# Antibody Fv variants against a RelE/ParE family toxin

The target was a type II toxin-antitoxin system RelE/ParE family toxin from Bacteroidota, possibly a single domain of the protein.

Target sequence: MAQRKIIWSRIAYLQRKNILLYWFERNQSNVFSKKLLKQTQQATKQLTKFPYLGKPTDIIDVRVYIMGDYSLFYRVFDLSIDVVTFWDNRQDPEILKILLSLNE

Starting Fv: VH: EVQLQESGPSLVKPSQTLSLTCSVTGDSRILGLRNWIRKFPGNKLEYMGYITLSKKAAYNPSLESRISITRDTSKNQYYLQLNSVTTEDTATYFCARDSTLRNDRYWGQGTTLTVSS VL: QAVVTQESALTTSPGETVTLTCRSSTGAVFPFQDANWVQEKPDHLFTGLIGGTSNRMPGVPARFSGSLIGDKAALTITGAQTEDEAIYFCALWYGNIWVFGGGTKLTVL

Predicted complex (target, then binder):
């Protein structure tokens, strides 16, 4: 029973990086950014074991796993969990629709 | 603001098909699950299944051979069909809507359905 | 098939704090696993209380809170009131379905 690998799309990778940098610069501290990174690593590890813990969305084969103020939008493949968007839940949902259509 | 209302017959004979409708008013385009849930006379709740706005459905494995959940986007309705009913399917049936991004669930009022000869 | 277990009954008094628990047969409830709490009052009156394990639904009194305690999801009522006498169900998300617990009958004397 091989576990799936976590694969980050270019868009999701940049979104995560930019969010971590934003909080580091705003707070002049890496405390929150380290906490968010640790939460993200825990969440992706859980998804490799239980790929369907995220909820289905109306976008074909995209599920969402909510980590408090941030969410992972992802697809499940035989050998991988592909993170397609790293989302700040406080942002305008119309931006989300645009981002998810770009990852199709 | 979101309201859900179940409708359908209150009595069905054994071996027939149970058919119920959920009408949704309010914000009907929210990402999330459109669920069917039933409560048995013994105060047990059973999750039956869901459909999404994109018509992707999933069912409780215990019902999978008998259940169908469908929707009509033009009417803001979704439907439950349960085949080959027995007296053990006597329950109060609820529709409910989960919001994927808001962590909420709104319940309908419930409709009681009796399976009896 | 997963089983969700709740206390069958609990008794408390007005003003007391009471905690209801929700256990998964598959092991620990995960930090981001969705846990849902609903209150049932007479005539099938279902009122959602908590979604996403800890998010209070609009209009729900602040005395209701959701959390993880150890391996379980939990509903805490801080300063219970007589109108809180009800049956409380939890549900856990298991990928393609929700699984409900058997419900806890809370008596407030």
């Amino acid at each position: 029973m091989a576990q799936r690998k976590i694969i980050w799309s270019r868009i999701a990778y940049l979104q995560r990086k930019n969010i971590l940098l934003y909080w580091f610069e705003r707070n002049q501290s890496n405390v929150f950014s380290k906490k968010l990174l640790k939460q993200t690593q825990q969440a992706t590890k859980q998804l490799t074991k239980f790929p369907y813990l995220g909820k289905p969305t109306d976008i074909i084969d995209v599920r969402v796993y909510i980590m408090g103020d941030y969410s992972l939008f992802y697809r499940v493949f035989d050998l991988s969990i592909d993170v397609v968007t790293f989302w700040d839940n406080r942002q305008d949902p119309e931006i989300l629709k645009i981002l998810l259509s770009l990852n199709e | 603001e979101v309201q859900l209302q179940e409708s359908g017959p209150s009595l069905v004979k054994p071996s027939q098909t149970l058919s119920l409708t959920c009408s949704v008013t309010g914000d009907s385009r929210i990402l999330g699950l459109r669920n069917w849930i039933r409560k048995f006379p013994g105060n047990k709740l059973e999750y039956m299944g869901y459909i999404t706005l994109s018509k992707k459905a999933a069912y409780n494995p215990s019902l999978e051979s008998r259940i169908s959940i469908t929707r009509d986007t033009s009417k803001n309705q979704y439907y439950l069909q349960l085949n080959s009913v027995t007296t053990e399917d006597t329950a109060t049936y609820f529709c409910a809507r989960d919001s994927t991004l808001r962590n909420d669930r709104y319940w309908g009022q419930g409709t009681t359905l009796t399976v009896s000869s | 098939q997963a089983v969700v277990t709740q206390e069958s009954a609990l008794t408390t008094s007005p003003g007391e704090t009471v905690t209801l628990t929700c256990r998964s047969s598959t092991g620990a409830v995960f930090p981001f696993q969705d846990a849902n709490w609903v209150q049932e009052k007479p005539d099938h009156l279902f009122t959602g209380l908590i979604g996403g394990t800890s998010n209070r639904m609009p209009g729900v009194p602040a005395r209701f809170s959701g959390s993880l305690i150890g391996d379980k999801a939990a509903l805490t009522i801080t300063g219970a009131q007589t109108e809180d006498e009800a049956i409380y169900f939890c549900a856990l998300w298991y990928g393609n379905i929700w699984v409900f617990g058997g419900g806890t009958k809370l008596t407030v004397l």

The site centred on the target loop from F50 to D61, the following strand and a neighbouring helix. VH lay against P56, D58 and D61, while VL covered A43, Q46, F50, L53, K55, R63, Y65 and M67. Numbering is sequential along each chain, and residues without a VH or VL prefix belong to the target.

All structures and outcomes here were computed, and none was measured. Each variant was built on and compared with the working design, the best one up to that point.

## 1. VH S54→T + VL F30→D

This pair was predicted to impair binding severely. VH S54 had lain against D58 with a backbone hydrogen bond, and VL F30 had covered Q46, F50 and L53. The variant could not be placed reliably on the target. Putting a carboxylate on a largely hydrophobic patch was the likelier problem, though the added threonine methyl was not tested alone.

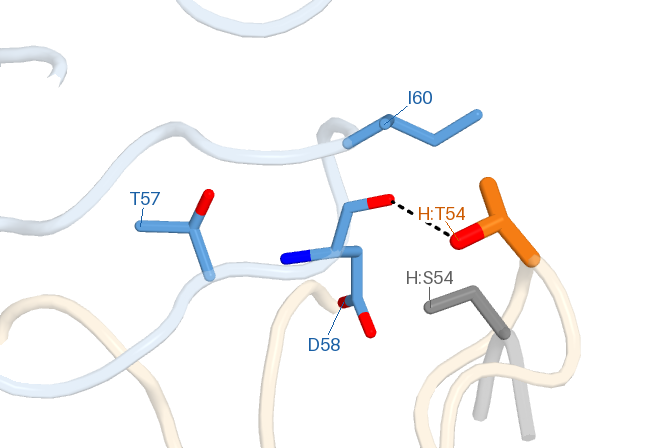
VH S54→T near target T57, D58 and I60, with the old side chain in gray, the new one in orange and target residues in blue. The close-ups each come from a single predicted structure, whose polar contacts are dashed; the description keeps to bonds found in a majority of the models.

## 2. VH G32→D + VL D34→Y

The variant ranked worse. VL Y34 still lay against K55 and reached I66, hydrogen bonding to its backbone, but the salt bridge from VL D34 to K55 was gone, as was the contact of VL W98 with that lysine. VH D32 only grazed D58, like the glycine before it. The new contacts apparently did not make up for the lost charge pair.

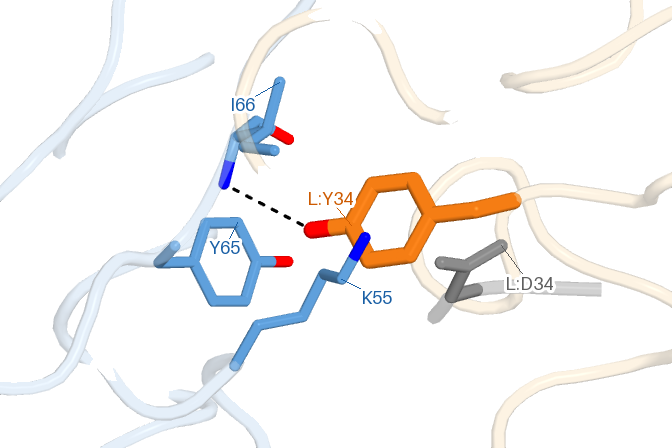
VL D34→Y with target K55, Y65 and I66.

## 3. VH I30→F + VH L31→F + VH S99→Y

These substitutions were predicted to improve binding, and the variant became the working design. VH I30 had only brushed D58, whereas VH F30 rested on K97. VH L31 had leaned on D58; VH F31 made a backbone hydrogen bond to it and reached L96, K97 and L100. VH position 99 had no stable contact before or after. The larger rings probably helped by extending CDR-H1 onto the nonpolar surface of the C-terminal helix.

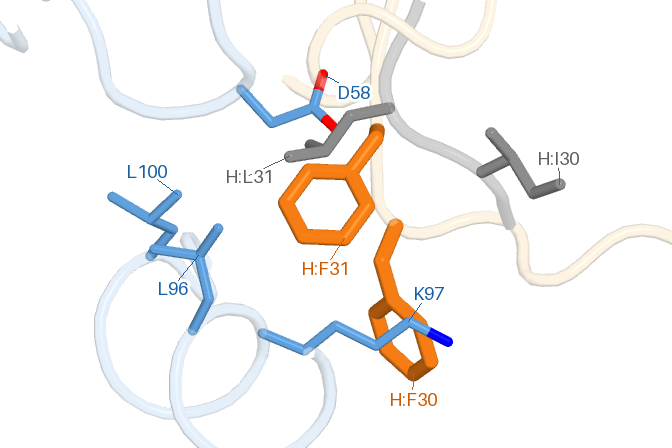
VH I30→F and VH L31→F with target D58, L96, K97 and L100.

## 4. VH R34→L + VL P31→I

The combination ranked far worse and gave no dependable model of the complex. VH R34 had been in marginal contact with D58, and VL P31 with Q42, so direct contacts explained little. Losing a positive charge near D58, or a proline that shaped CDR-L1, may have mattered.

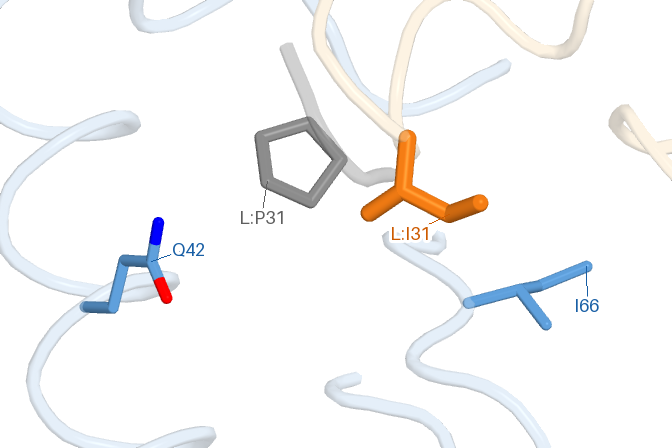
VL P31→I laid onto the earlier design's pose, with target Q42 and I66.

## 5. VH T100→W + VL F32→I

The prediction for this pair was deleterious. VH W100 settled against V64 and I66, which the threonine had only skimmed. However, VL F32 had spanned Q39, A43, Y65 and M67, while VL I32 met just L53 and Y65, and VL F30 lost F50. Isoleucine seemed too short to bridge helix and strand as the ring had.

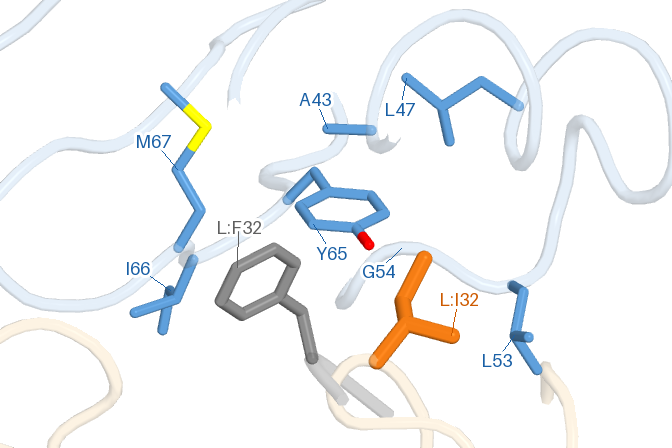
VL F32→I amid target A43, L53, Y65 and M67.

## 6. VH F30→D + VL F32→E + VL G95→D

Predicted binding was much poorer, and the Fv had no reliable placement. Carboxylates replaced the ring on K97, the ring between A43, Y65 and M67, and the glycine whose backbone bonded to R63. Although K97 and R63 offered opposite charges, the cost of losing nonpolar packing and burying an acid plausibly dominated.

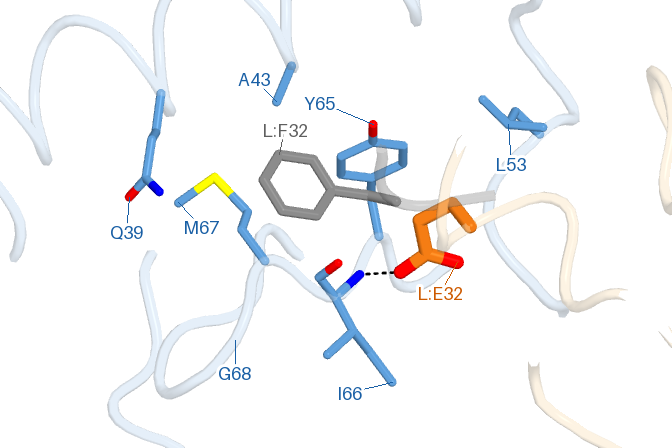
VL F32→E with target Q39, A43, Y65 and M67.

## 7. VH T100→V + VH R102→K

This variant ranked far worse. VH V100 sat more firmly on K55 and V64 than the threonine, and VH K102 lost the arginine's faint contact with I66. Across the interface, VL F30 left Q46 and F50, and VL F32 exchanged Q39 for L53. These conservative CDR-H3 substitutions may have acted indirectly, by unseating CDR-L1.

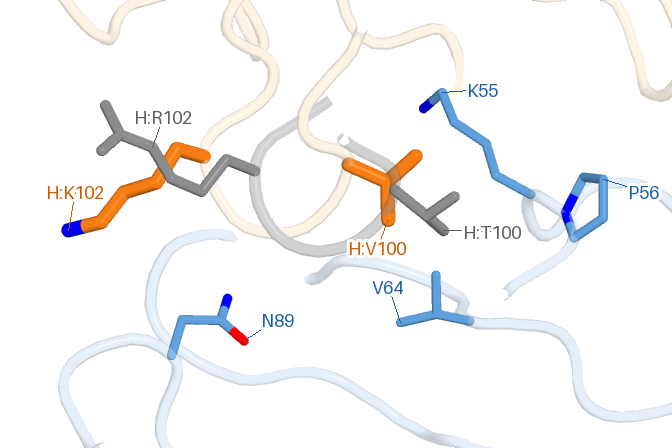
VH T100→V and VH R102→K with target K55, P56, V64 and N89.

## 8. VH F30→E + VH Y50→K

Together these were predicted to be strongly deleterious, leaving the bound orientation uncertain. VH F30 had rested on K97 and VH Y50 on P56. An aromatic face suits a proline ring, whereas lysine offers no flat surface and may have been repelled by nearby R63. Either substitution could have been responsible.

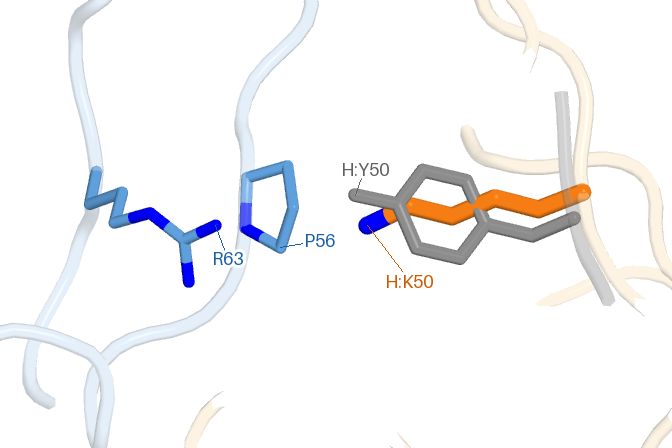
VH Y50→K laid onto the earlier design's pose, with target P56 and R63.

## 9. VH F30→P + VH R34→K + VL D34→W

The variant ranked far below the working design, and no trustworthy complex emerged. It removed the ring on K97, shortened the basic side chain near D58 and replaced the salt-bridge partner of K55 with a bulky indole. Proline may also have distorted CDR-H1, but the effects could not be separated.

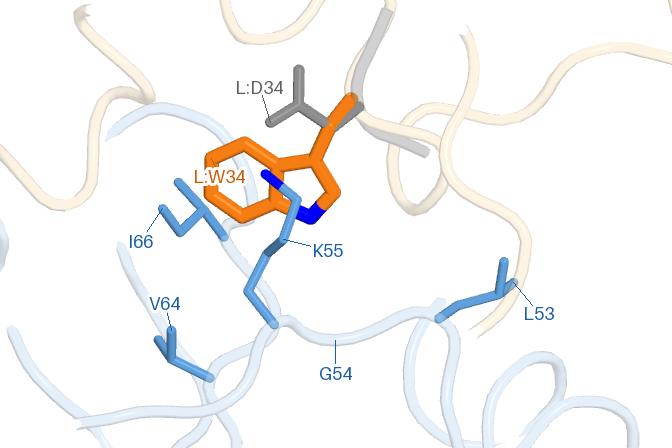
VL D34→W laid onto the earlier design's pose, with target L53, K55, V64 and I66.

## 10. VL F32→V + VL D34→S

This pair was predicted to impair binding. Like isoleucine earlier, VL V32 reached only L53 and Y65, and VL F30 again lost F50. VL S34 made a hydrogen bond to K55 in place of the salt bridge, and VL W93 no longer lay against L53. Each smaller side chain appeared to do only part of its predecessor's job.

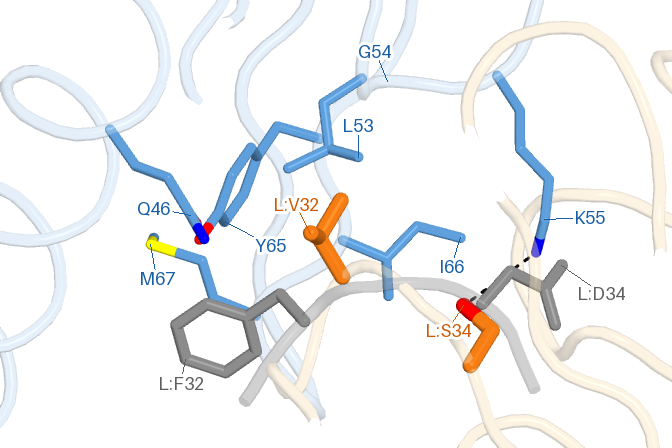
VL F32→V and VL D34→S with target L53, K55, Y65 and M67.

## 11. VH N103→R + VL G95→N

The result was a worse ranking. VL N95 lacked the glycine's backbone hydrogen bond to R63 and only brushed Y52 and L53. VH R103 grazed I66 and N89, where the asparagine had grazed K55 and I66. The Fv shifted, bringing K55 into a salt bridge with VH D98 but also near the like charge of VH R105. VL P31 gained I66, while VL F30 lost Q46 and F50 and VL F32 lost Q39. A side chain at VL 95 may have forced the shift.

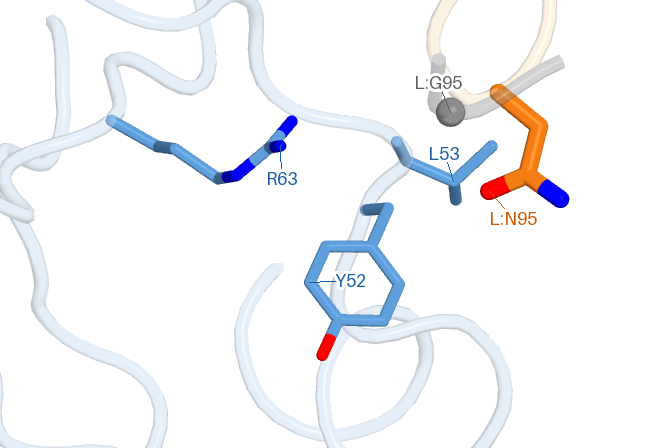
VL G95→N with target Y52, L53 and R63.

## 12. VH S28→Y + VH L53→R

These substitutions were predicted to be neutral, and neither was kept. VH position 28 made no lasting contact in either form. VH R53 retained the leucine's packing and backbone hydrogen bond with D58 but added no salt bridge. A bond made through the backbone would explain why such different side chains were tolerated.

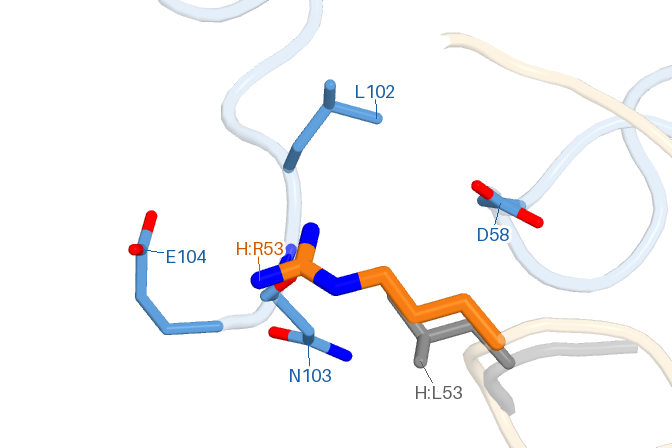
VH L53→R with target D58, L102, N103 and E104.

## 13. VH F30→Y + VL F30→Y + VL P31→V

Binding was predicted to suffer greatly. VH Y30 only skimmed D58 and K97, and VL Y30 lost its hold on Q46, F50 and L53. VL V31 gained I66, where the proline had brushed Q42, but VL F32 slid from Q39, A43 and M67 onto L53. The added hydroxyls may have fitted poorly, or losing the proline may have reshaped CDR-L1.

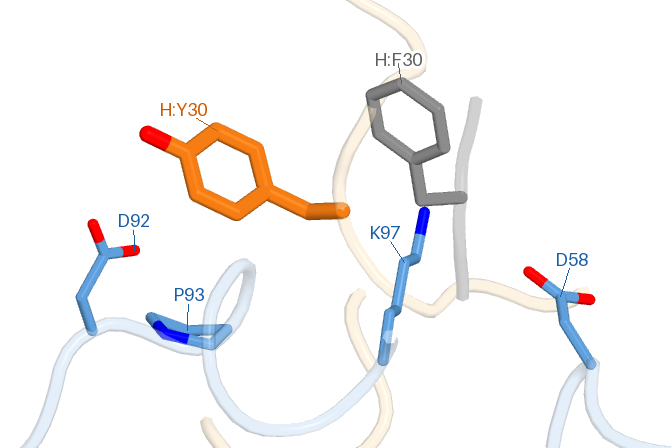
VH F30→Y with target D58, D92, P93 and K97.

## 14. VH G32→R + VL F30→S

The pair ranked much worse, with no convincing bound arrangement. Serine was too small and polar to cover Q46, F50 and L53, in line with the other replacements of VL F30. Arginine at VH 32 might have paired with D58, but could equally have crowded a spot that had held only glycine.

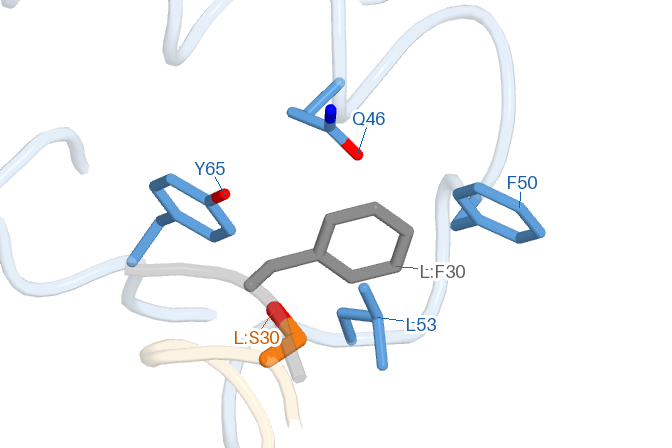
VL F30→S with target Q46, F50, L53 and Y65.

## 15. VH R34→W + VL F32→N + VL G95→I

This set was predicted to be highly deleterious, and the complex could not be modelled with confidence. It removed the positive charge near D58, put a small amide where a ring had spanned Q39, A43, Y65 and M67, and added a branched side chain at the glycine bonded to R63. Any of these could have contributed.

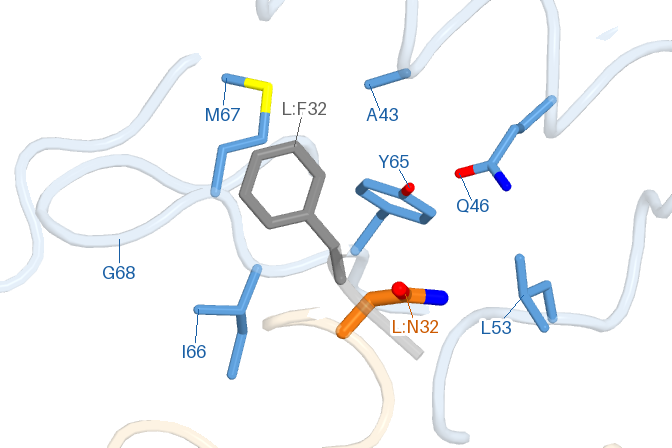
VL F32→N with target A43, L53, Y65 and M67.

## 16. VH T52→V + VH D98→E

The variant ranked better and became the working design. VH D98 had no stable target contact in the previous working design, whereas VH E98 formed a salt bridge with K55. VH V52 touched P56, T57 and D58 as lightly as the threonine had, and VH F31 lost K97. The extra reach of glutamate was the likeliest source of the gain, although it was not tested alone.

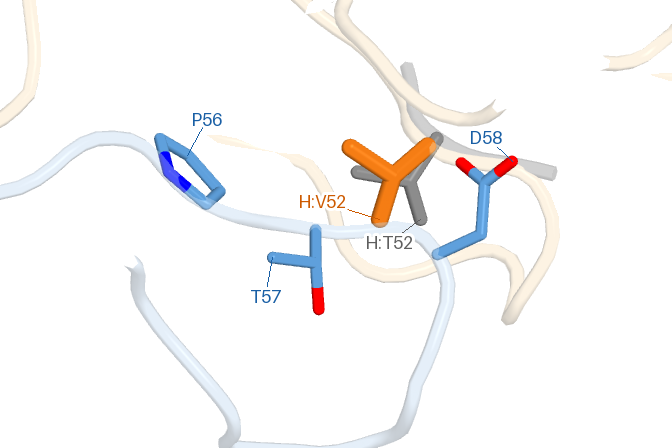
VH T52→V with target P56, T57 and D58.

## 17. VH N103→R + VL A35→V

This pair was predicted to be beneficial and was kept. VH N103 had no stable contact by then, but VH R103 lay against I66, presumably through its aliphatic stem. VL position 35 stayed off the target, and VH V52 closed onto P56. In exchange, VH F30 left K97, a salt bridge between VH R34 and D58 and a hydrogen bond from VL W93 to the L53 backbone were lost, and VH R105 approached K55. The same arginine had ranked worse in variant 11, suggesting that its value depended on the accompanying substitutions.

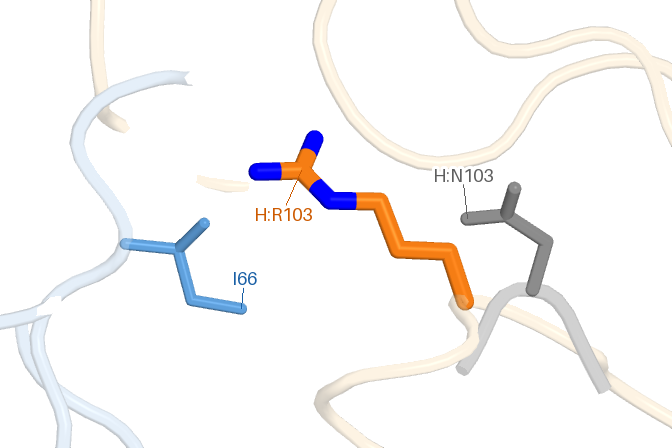
VH N103→R with target I66.

## Final design and target preferences

The best design came from variant 17 and ranked far better than the start, with a confidently predicted interface. It carried VH I30→F + VH L31→F + VH T52→V + VH D98→E + VH S99→Y + VH N103→R + VL A35→V.

Final Fv: VH: EVQLQESGPSLVKPSQTLSLTCSVTGDSRFFGLRNWIRKFPGNKLEYMGYIVLSKKAAYNPSLESRISITRDTSKNQYYLQLNSVTTEDTATYFCAREYTLRRDRYWGQGTTLTVSS VL: QAVVTQESALTTSPGETVTLTCRSSTGAVFPFQDVNWVQEKPDHLFTGLIGGTSNRMPGVPARFSGSLIGDKAALTITGAQTEDEAIYFCALWYGNIWVFGGGTKLTVL

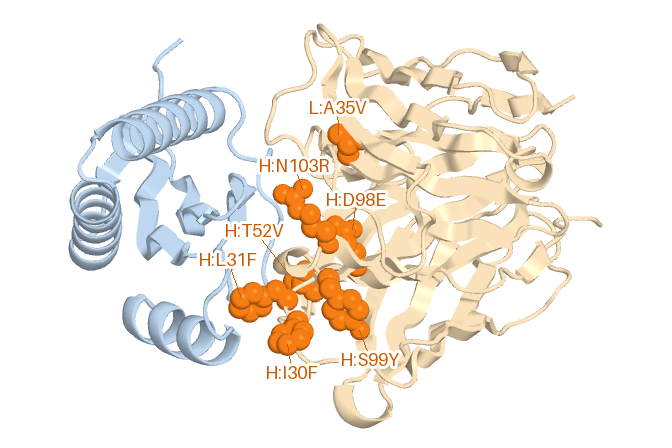
The whole final complex, with the target in pale blue, the Fv in pale orange and side chains that differ from the start as orange spheres.

The predictions favored phenylalanine at VL 30, over Q46, F50 and L53, and at VL 32, across Q39, A43, Y65 and M67. They also favored phenylalanines at VH 30 and 31, which ended on P93 and on T57, D58, F73 and L96, respectively.

K55 was best served by acids within reach, VL D34 and VH E98, with VL W93 and VL W98 lying against it. P56 suited nonpolar or aromatic neighbours (VH L33, VH Y50, VH V52), and I66 suited the aliphatic surfaces of VH L101 and VH R103. At the rim, VH K56 paired with D61, VH R29 with E94, and VL N96 hydrogen bonded to R63.

Since substitutions were always tested in groups, the warnings apply to combinations. The predictions argued against smaller, polar or charged replacements for the phenylalanines at VL 30, VL 32 and VH 30, and against losing the acid at VL 34. Variants that replaced VL P31, VL G95, VH G32 or VH R34 also ranked worse, and new contacts did not compensate when the CDR-L1 rings were displaced.